Changing a nanobody against an ArsR family regulator

The surface this nanobody covers combines a helical patch rich in tyrosine and lysine with neighbouring loops and strands that carry charges of both signs. It belongs to an ArsR family transcriptional regulator from Candidatus Lokiarchaeota. All structures and outcomes here come from computation, not measurement, and real binding may differ.

Target sequence: MSELTEKIADFLKVLSDQTRLEILELLKNGEKTSKDIQTTLDKSQSTVSQHLKRLYDEDLILFEEKDNLKYYKIKYYYIFKILSFIQSFVITLQKDKVRKLTEYDRYDTLT

Starting nanobody: QVQLQESGGGLVQAGGSLRLSCAASGNIRSIKEVGWYRQAPGKEREFVAAIFGDGSTFYADSVKGRFTISRDNAKNTVYLQMNSLKPEDTAVYYCASNGQTYWGQGTQVTVSS

Co-folded model of the target and the binder:
Amino acid sequence: MSELTEKIADFLKVLSDQTRLEILELLKNGEKTSKDIQTTLDKSQSTVSQHLKRLYDEDLILFEEKDNLKYYKIKYYYIFKILSFIQSFVITLQKDKVRKLTEYDRYDTLT
Amino acid sequence: QVQLQESGGGLVQAGGSLRLSCAASGNIRSIKEVGWYRQAPGKEREFVAAIFGDGSTFYADSVKGRFTISRDNAKNTVYLQMNSLKPEDTAVYYCASNGQTYWGQGTQVTVSS
């Protein structure tokens, strides 16, 4: 197993959480405090802190301290290009499922 | 170390255009992405647009279709072409690189109605 393959797997595990994806989306337009994230997502401080640590340890976010508060922000905006490609493919897979169901319904109607 | 310098800001009428420049120097081979950010008075700094090493781009929804980010590798310069400017685009514009680690000093853009 190559070190790069292991790194890719670790990266994908970080992205495989709905709350972490929501945090990234919140940070897309600008920086936010942990409190802002907790309030917007209706999640506990401990839950948000754990997810922020996971994102930070994978270099997806960083923070700046202002007025004794940590302001979290996107480290590399390229993450959103990656997510948009994944989203497009997921949509393609869902459209294929709907099309197959529609063909079955039409076929049933004709017979 | 990477140094960034913005230029091209100024006063423009609504509906007008400006082109901002972000010239990079220093260890430019370490640059992975360059982004434009802006901060209006009394507001937090917000993302505008980014260009990546592979030449692809990403835009905030508020500027999509009106702003174009591009790069001239020979000049180590990233541009922000701002068209159809609105008064709400008034801000200090900053460029930043490598996960917002290196920042320029900012250039003022003022859009009059």

Residues are numbered sequentially along each chain, not by an antibody scheme. CDR1, CDR2 and CDR3 are the nanobody's variable loops. Every change is made in the nanobody, and each mutant is built on and compared with the incumbent, the best design so far.

What happens on changing phenylalanine 52 to tryptophan, in CDR2? Predicted binding is much weaker. Phe52 rests against the target's Tyr77, Tyr78 and Lys81, whereas the mutant cannot be placed reliably. The larger double ring may not fit among those side chains. The starting design remains the incumbent.

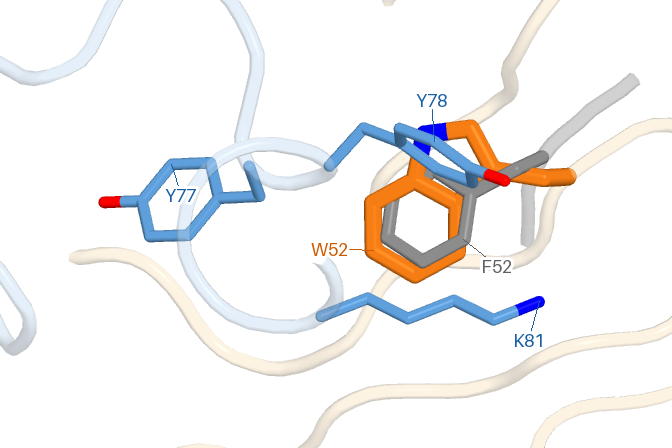
Phenylalanine 52 to tryptophan beside the target's Tyr77, Tyr78 and Lys81, with the old side chain gray, the new one orange and target residues blue. In every panel, a dashed line is a polar contact in that particular model; only those that persist from model to model count as bonds in the text.

What about phenylalanine 52 to tyrosine and serine 56 to leucine in CDR2, with glutamine 100 to tryptophan in CDR3? This mutant is expected to be a far weaker binder and is dropped. Tyr52 hydrogen bonds to the backbone of the target's Tyr77 and Tyr78, while the nanobody's Glu33 loses its bonds to that same stretch. Leu56 gains packing on the target's Tyr78 and Lys81, and Trp100 lies against Leu62 and Lys73 but lacks glutamine's bond to the Ile74 backbone. Displacing Glu33 may be the main cost, though no single change can be blamed.

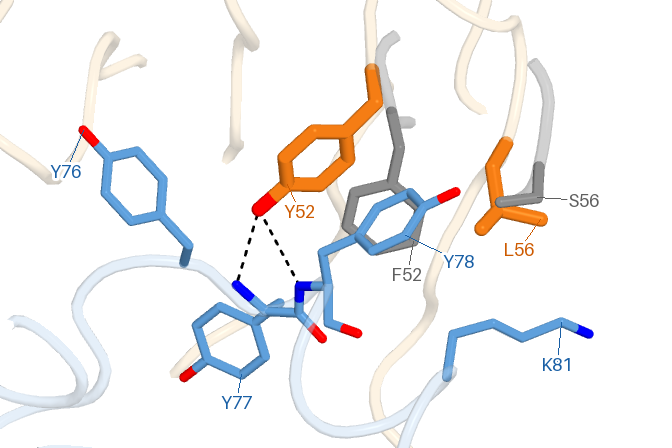
Phenylalanine 52 to tyrosine and serine 56 to leucine, with the target's Tyr76, Tyr77, Tyr78 and Lys81.

How does asparagine 98 to proline, in CDR3, fare? It is predicted to be helpful, and the mutant becomes the incumbent. Asparagine only grazes the target's Tyr76, while proline settles against it, as its nonpolar ring often does with aromatics. The nanobody's Arg45 gains a salt bridge and Trp103 a hydrogen bond, both to the target's Glu64. These gains seem to outweigh the loss of Gln100's contacts and Arg45's approach to the target's like-charged Lys66.

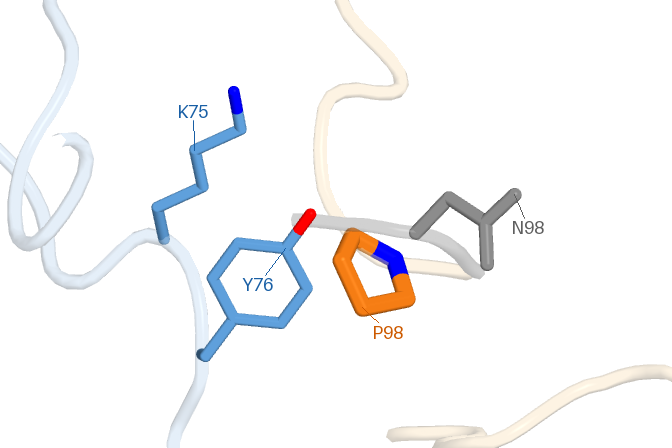
Asparagine 98 to proline, with the target's Lys75 and Tyr76.

What does lysine 32 to phenylalanine do in CDR1? It is predicted to be harmless but no real help, so the incumbent stays. The lysine has no lasting contact, and the new ring meets the target's Tyr76 and Tyr78. The nanobody's Arg45 also nears the target's Lys73, a repulsion that might offset the extra packing.

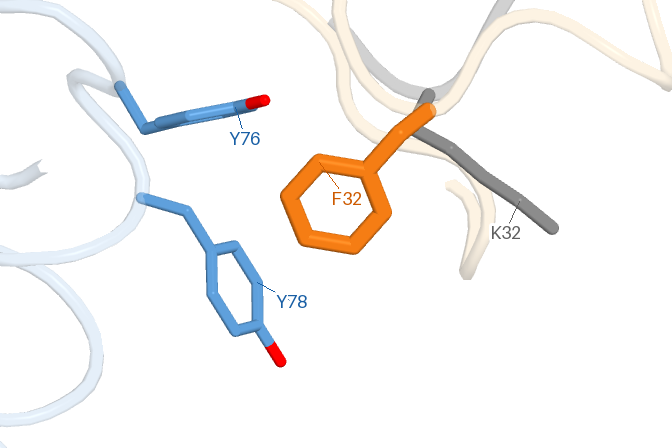
Lysine 32 to phenylalanine, with the target's Tyr76 and Tyr78.

And glutamate 33 to aspartate, also in CDR1? Predicted binding is far weaker, and the change is rejected. Glu33 lies along the target's Tyr76 and Tyr77 and hydrogen bonds to the backbone of Tyr77 and Tyr78. Aspartate has the same charge but keeps none of this, probably because it is one carbon too short. The nanobody's Thr57 and Phe58 also let go of the target's Lys81.

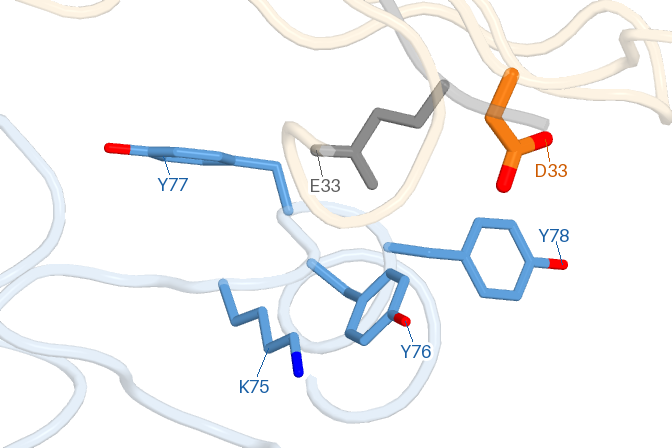
Glutamate 33 to aspartate, with the target's Lys75, Tyr76, Tyr77 and Tyr78.

What comes of threonine 57 to isoleucine in CDR2, plus proline 98 to serine and glycine 99 to methionine in CDR3? The set is predicted to be very harmful and is discarded. In the incumbent, Thr57's backbone bonds to the target's Lys81, Pro98 leans on Tyr76, and Gly99 brushes Leu62 and Lys75. The mutant has no dependable placement. Lost proline packing or crowding by methionine could each contribute.

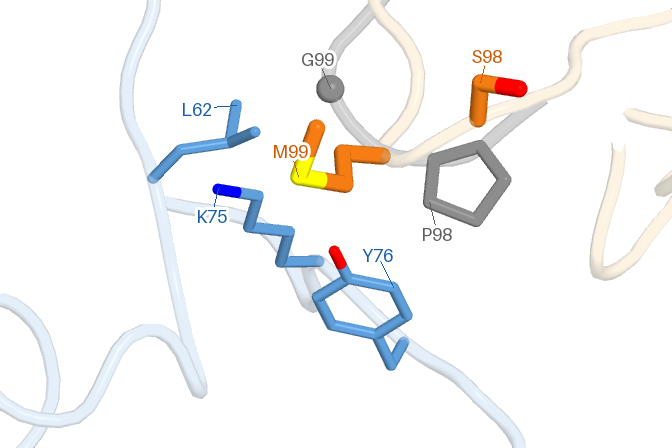
Glycine 99 to methionine and proline 98 to serine, overlaid on the incumbent's pose, with the target's Leu62, Lys75 and Tyr76.

How does phenylalanine 52 to serine compare? Predicted binding is stronger, and this mutant takes over as incumbent. Of the ring's three target partners, serine keeps only Tyr78. The nanobody's Lys32 and Asp54 gain packing on the target's Tyr76 and Tyr78 respectively, while Thr57, Phe58 and Pro98 each lose a contact. The contacts do not clearly explain the gain, though removing the ring may let its neighbours settle.

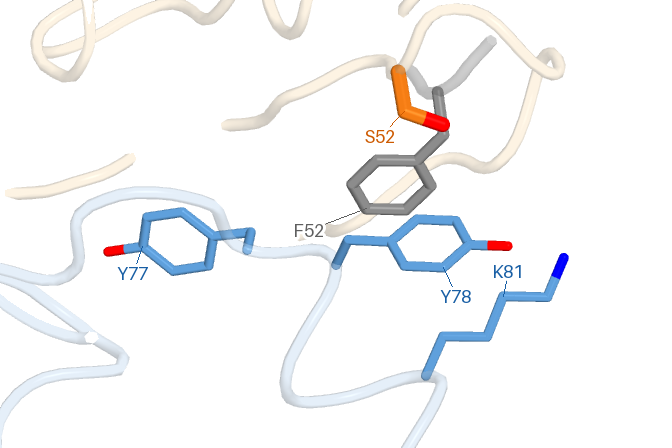
Phenylalanine 52 to serine, with the target's Tyr77, Tyr78 and Lys81.

With Ser52 in place, what does lysine 32 to phenylalanine do? Predicted binding is about the same, and the lysine stays. It already touches the target's Tyr76 here, and phenylalanine adds Tyr78, apparently to little effect.

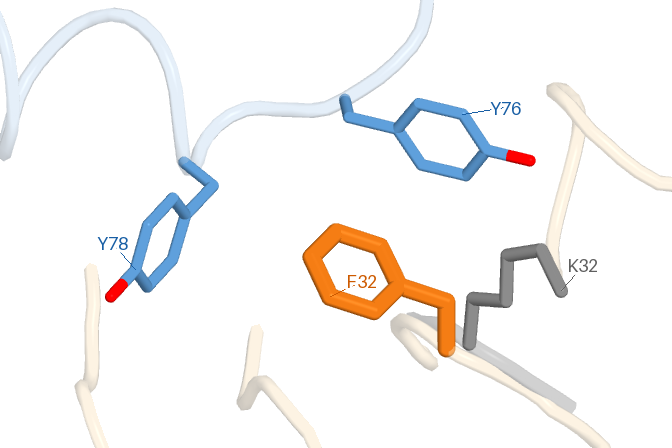
Lysine 32 to phenylalanine in the Ser52 design, with the target's Tyr76 and Tyr78.

What if lysine 32 to phenylalanine comes with valine 34 to methionine, in CDR1, and serine 52 to leucine? The mutant is expected to be a stronger binder, and all three changes carry forward. Leu52 reaches the target's Tyr77, Tyr78 and Lys81 without a rigid ring, and Phe32 covers Tyr76 and Tyr78. Neither residue at position 34 makes a lasting target contact. The nanobody shifts, so that its Phe47 trades the target's Asn29 for a bond to Glu31, and its Glu44 meets the target's Lys66. Leucine is a plausible contributor, but its share cannot be separated from the others.

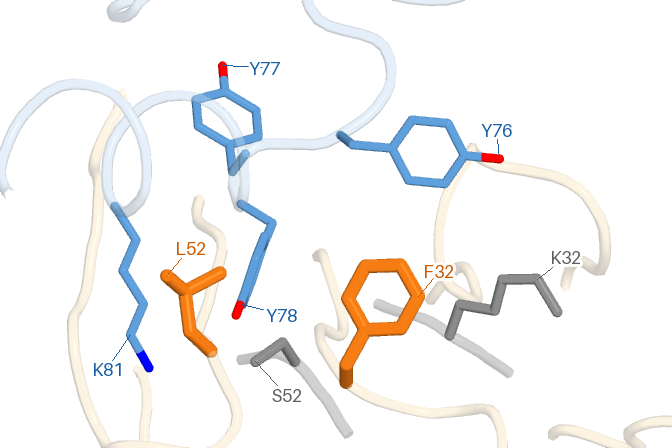
Serine 52 to leucine and lysine 32 to phenylalanine, with the target's Tyr76, Tyr77, Tyr78 and Lys81.

What follows from phenylalanine 32 to lysine, leucine 52 to phenylalanine and glycine 99 to proline? Predicted binding is weaker, so the incumbent holds. Lys32 gives up the target's Tyr76 and Tyr78, while Phe52 touches the same residues as leucine. Gly99 makes a backbone hydrogen bond with the target's Lys75, and proline, which has no amide hydrogen, loses it. The framework contacts also partly revert, leaving several possible causes.

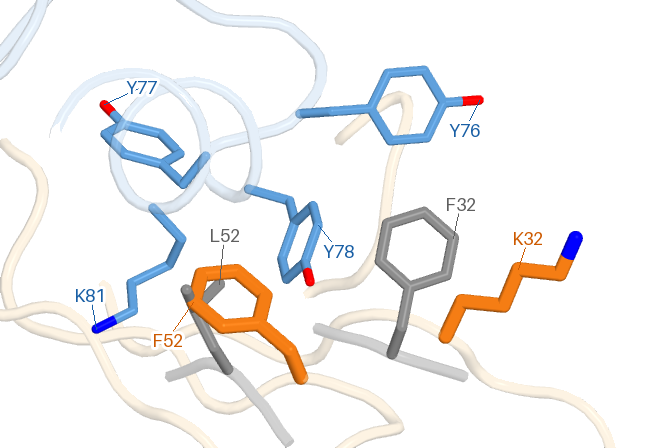
Leucine 52 to phenylalanine and phenylalanine 32 to lysine, with the target's Tyr76, Tyr77, Tyr78 and Lys81.

What is the effect of glutamate 33 to phenylalanine? It is predicted to be severely harmful and is not kept. No convincing complex emerges. A ring might seem suited to the target's Tyr76 and Tyr77, but it cannot replace glutamate's hydrogen bonds to the backbone of Tyr77 and Tyr78. Together with the aspartate result, this suggests that both reach and a hydrogen bond acceptor matter.

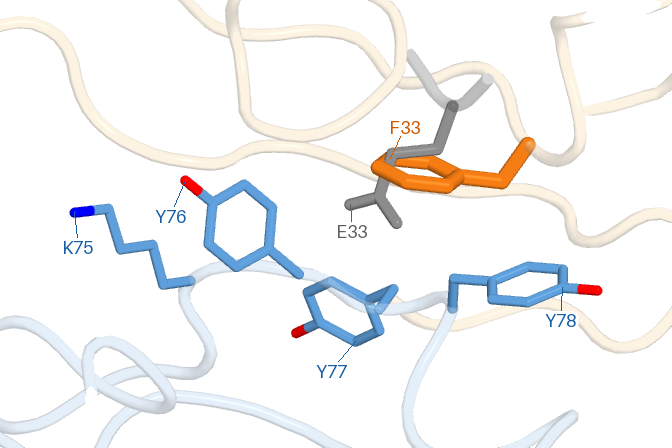
Glutamate 33 to phenylalanine, with the target's Lys75, Tyr76, Tyr77 and Tyr78.

How do tyrosine 59 to isoleucine in CDR2, proline 98 to tyrosine and glycine 99 to proline work together? A much weaker binder is expected, and the incumbent stands. The original residues supply a backbone bond to the target's Asn29, packing on Tyr76 and a backbone bond to Lys75, in that order. The mutant's position is uncertain. Remodelling two adjacent CDR3 residues may distort the loop, but the change at 59 could matter too.

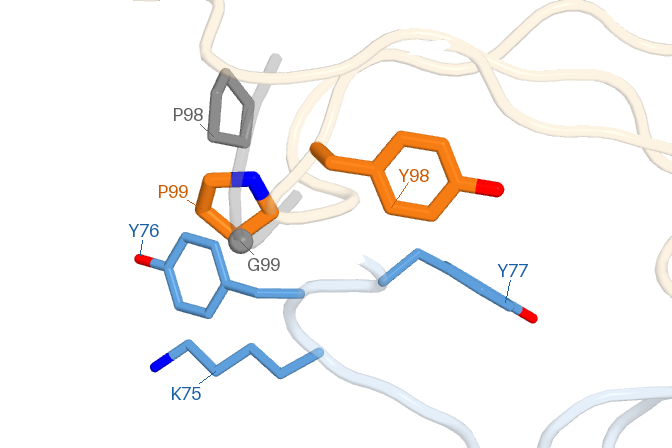
Glycine 99 to proline and proline 98 to tyrosine, with the target's Lys75, Tyr76 and Tyr77.

What happens with aspartate 54 to threonine, in CDR2? Predicted binding becomes much weaker, so aspartate stays. Asp54 sits against the target's Lys81 and forms a salt bridge with it. Neutral threonine cannot pair charges in this way, which may be why the mutant finds no trustworthy placement.

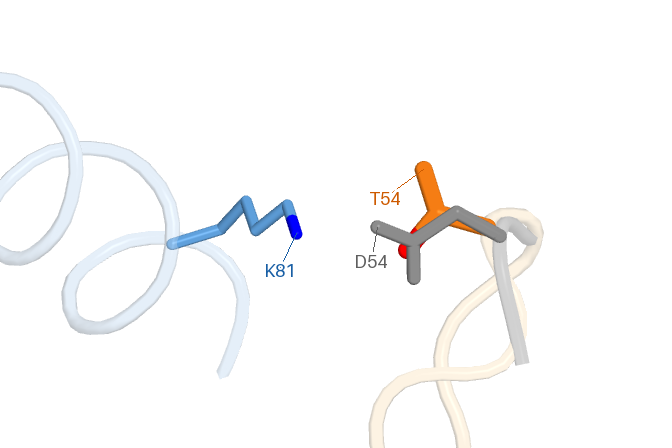
Aspartate 54 to threonine, with the target's Lys81.

And phenylalanine 58 to glycine, in the same loop? This change is predicted to be very harmful and is set aside. Phe58 nestles among the target's Lys28, Tyr77 and Phe80, and glycine holds none of them. Contacts rearrange elsewhere, with the nanobody's Tyr37 reaching the target's Tyr77, but they apparently cannot replace a ring that covers this largely nonpolar patch.

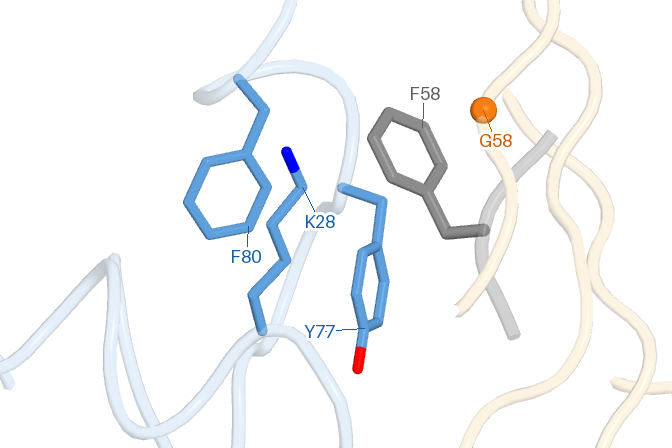
Phenylalanine 58 to glycine, with the target's Lys28, Tyr77 and Phe80.

What about phenylalanine 32 to lysine, glutamate 33 to aspartate and glutamine 100 to proline? The mutant is expected to be a far weaker binder and goes no further. It cannot be docked with confidence. The changes remove Phe32's ring from the target's tyrosines, shorten Glu33, and take away the glutamine that touches the target's Leu62 and bonds to the Ile74 backbone. Aspartate 33 is the chief suspect, since it is predicted to be very harmful alone in an earlier design.

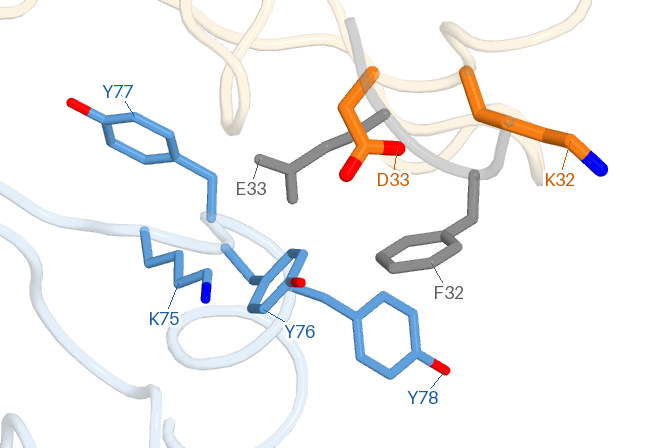
Glutamate 33 to aspartate and phenylalanine 32 to lysine, with the target's Lys75, Tyr76, Tyr77 and Tyr78.

How does a mutant with aspartate 54 to serine, tyrosine 59 to lysine and glycine 99 to serine fare? Predicted binding is much weaker, and none of the changes is kept. The old residues engage the target's Lys81, Asn29 and Lys75 respectively, whereas the mutant has no clear binding position. Losing the charge at 54 would fit the threonine result, although the other changes may add to the damage.

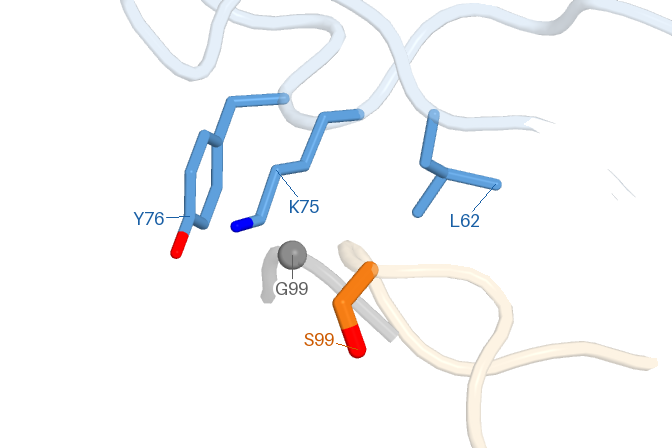
Glycine 99 to serine, with the target's Leu62, Lys75 and Tyr76.

What does aspartate 54 to tryptophan do? It is predicted to be strongly harmful, leaving the incumbent in place. An indole ring can lie against a lysine, but this one makes no lasting contact with the target. The salt bridge to the target's Lys81 is gone, which again points to a need for negative charge.

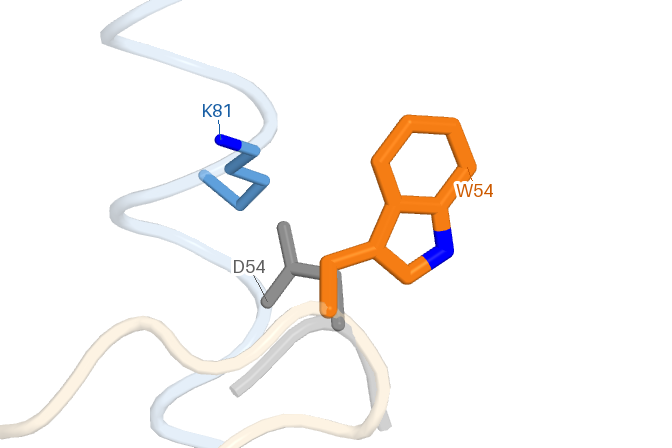
Aspartate 54 to tryptophan, with the target's Lys81.

What results from leucine 52 to phenylalanine, glycine 99 to serine and glutamine 100 to valine? A weaker binder is expected, and the mutant is passed over. Phe52 keeps leucine's partners, but Ser99 and Val100 come away from the target, losing the bonds to its Lys75 and Ile74 backbone and the packing on Leu62. The nanobody's Phe32 also leaves the target's Tyr76. Loosening of CDR3 is a reasonable but unproven explanation.

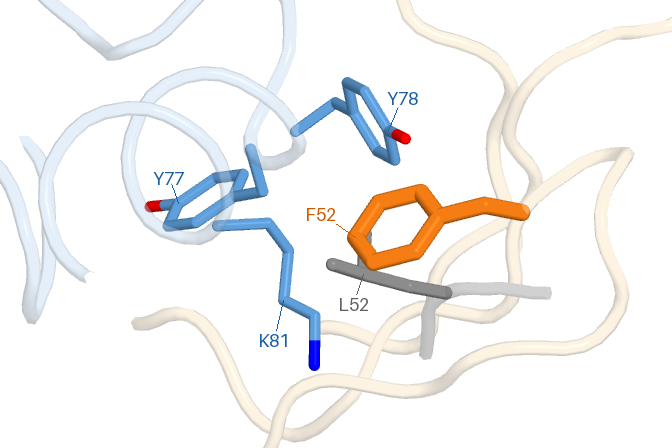
Leucine 52 to phenylalanine, with the target's Tyr77, Tyr78 and Lys81.

And what of leucine 52 to valine? Predicted binding is far weaker, so leucine stays. The shorter valine touches only the target's Tyr78, and the nanobody's Asp61 and Gly99 lose their backbone bonds with the target's Asn29 and Lys75. Size alone cannot explain this, since the still smaller serine improves on phenylalanine in an earlier design. Valine's branching near the backbone, or the shifted pose, may make the difference.

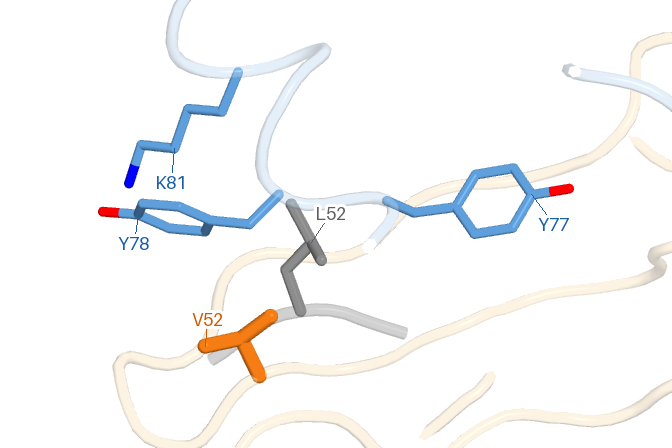
Leucine 52 to valine, with the target's Tyr77, Tyr78 and Lys81.

The best design overall carries lysine 32 to phenylalanine, valine 34 to methionine, phenylalanine 52 to leucine and asparagine 98 to proline. Its predicted binding is far stronger than the starting nanobody's, and its interface is modelled with confidence.

Final nanobody: QVQLQESGGGLVQAGGSLRLSCAASGNIRSIFEMGWYRQAPGKEREFVAAILGDGSTFYADSVKGRFTISRDNAKNTVYLQMNSLKPEDTAVYYCASPGQTYWGQGTQVTVSS

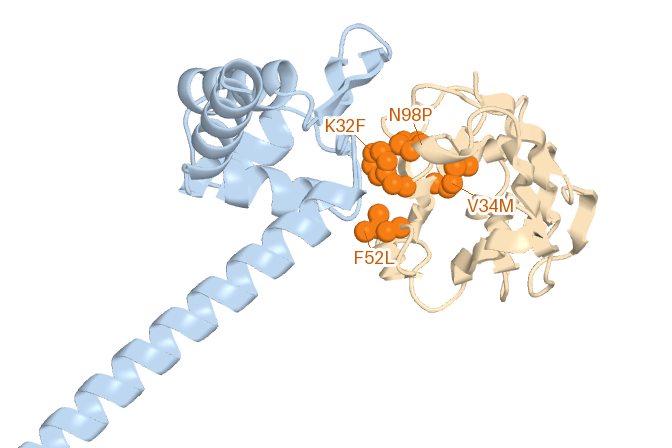
The whole final complex, with the target pale blue, the nanobody pale orange and the side chains that differ from the start as orange spheres.

What does this target want from a binder? The predictions favor a grip centred on its Tyr76, Tyr77, Tyr78 and Lys81. In the nanobody, that means glutamate at 33 to reach the target backbone, aspartate at 54 to pair with the target's Lys81, and phenylalanine at 58 to cover its Lys28, Tyr77 and Phe80. They also favor leucine at 52 in the final pose, and proline at 98 against the target's Tyr76. Gly99 and Gln100 bond to the target backbone and seem worth keeping, although they are only ever changed alongside other residues. Phe32 is neutral alone, and Met34 is never tested alone.

The predictions argue against shortening Glu33 or swapping it for a ring, neutralising Asp54, stripping the side chain from 58, and placing tryptophan or valine at 52. Extra aromatic packing on this tyrosine-rich surface does not by itself promise stronger predicted binding.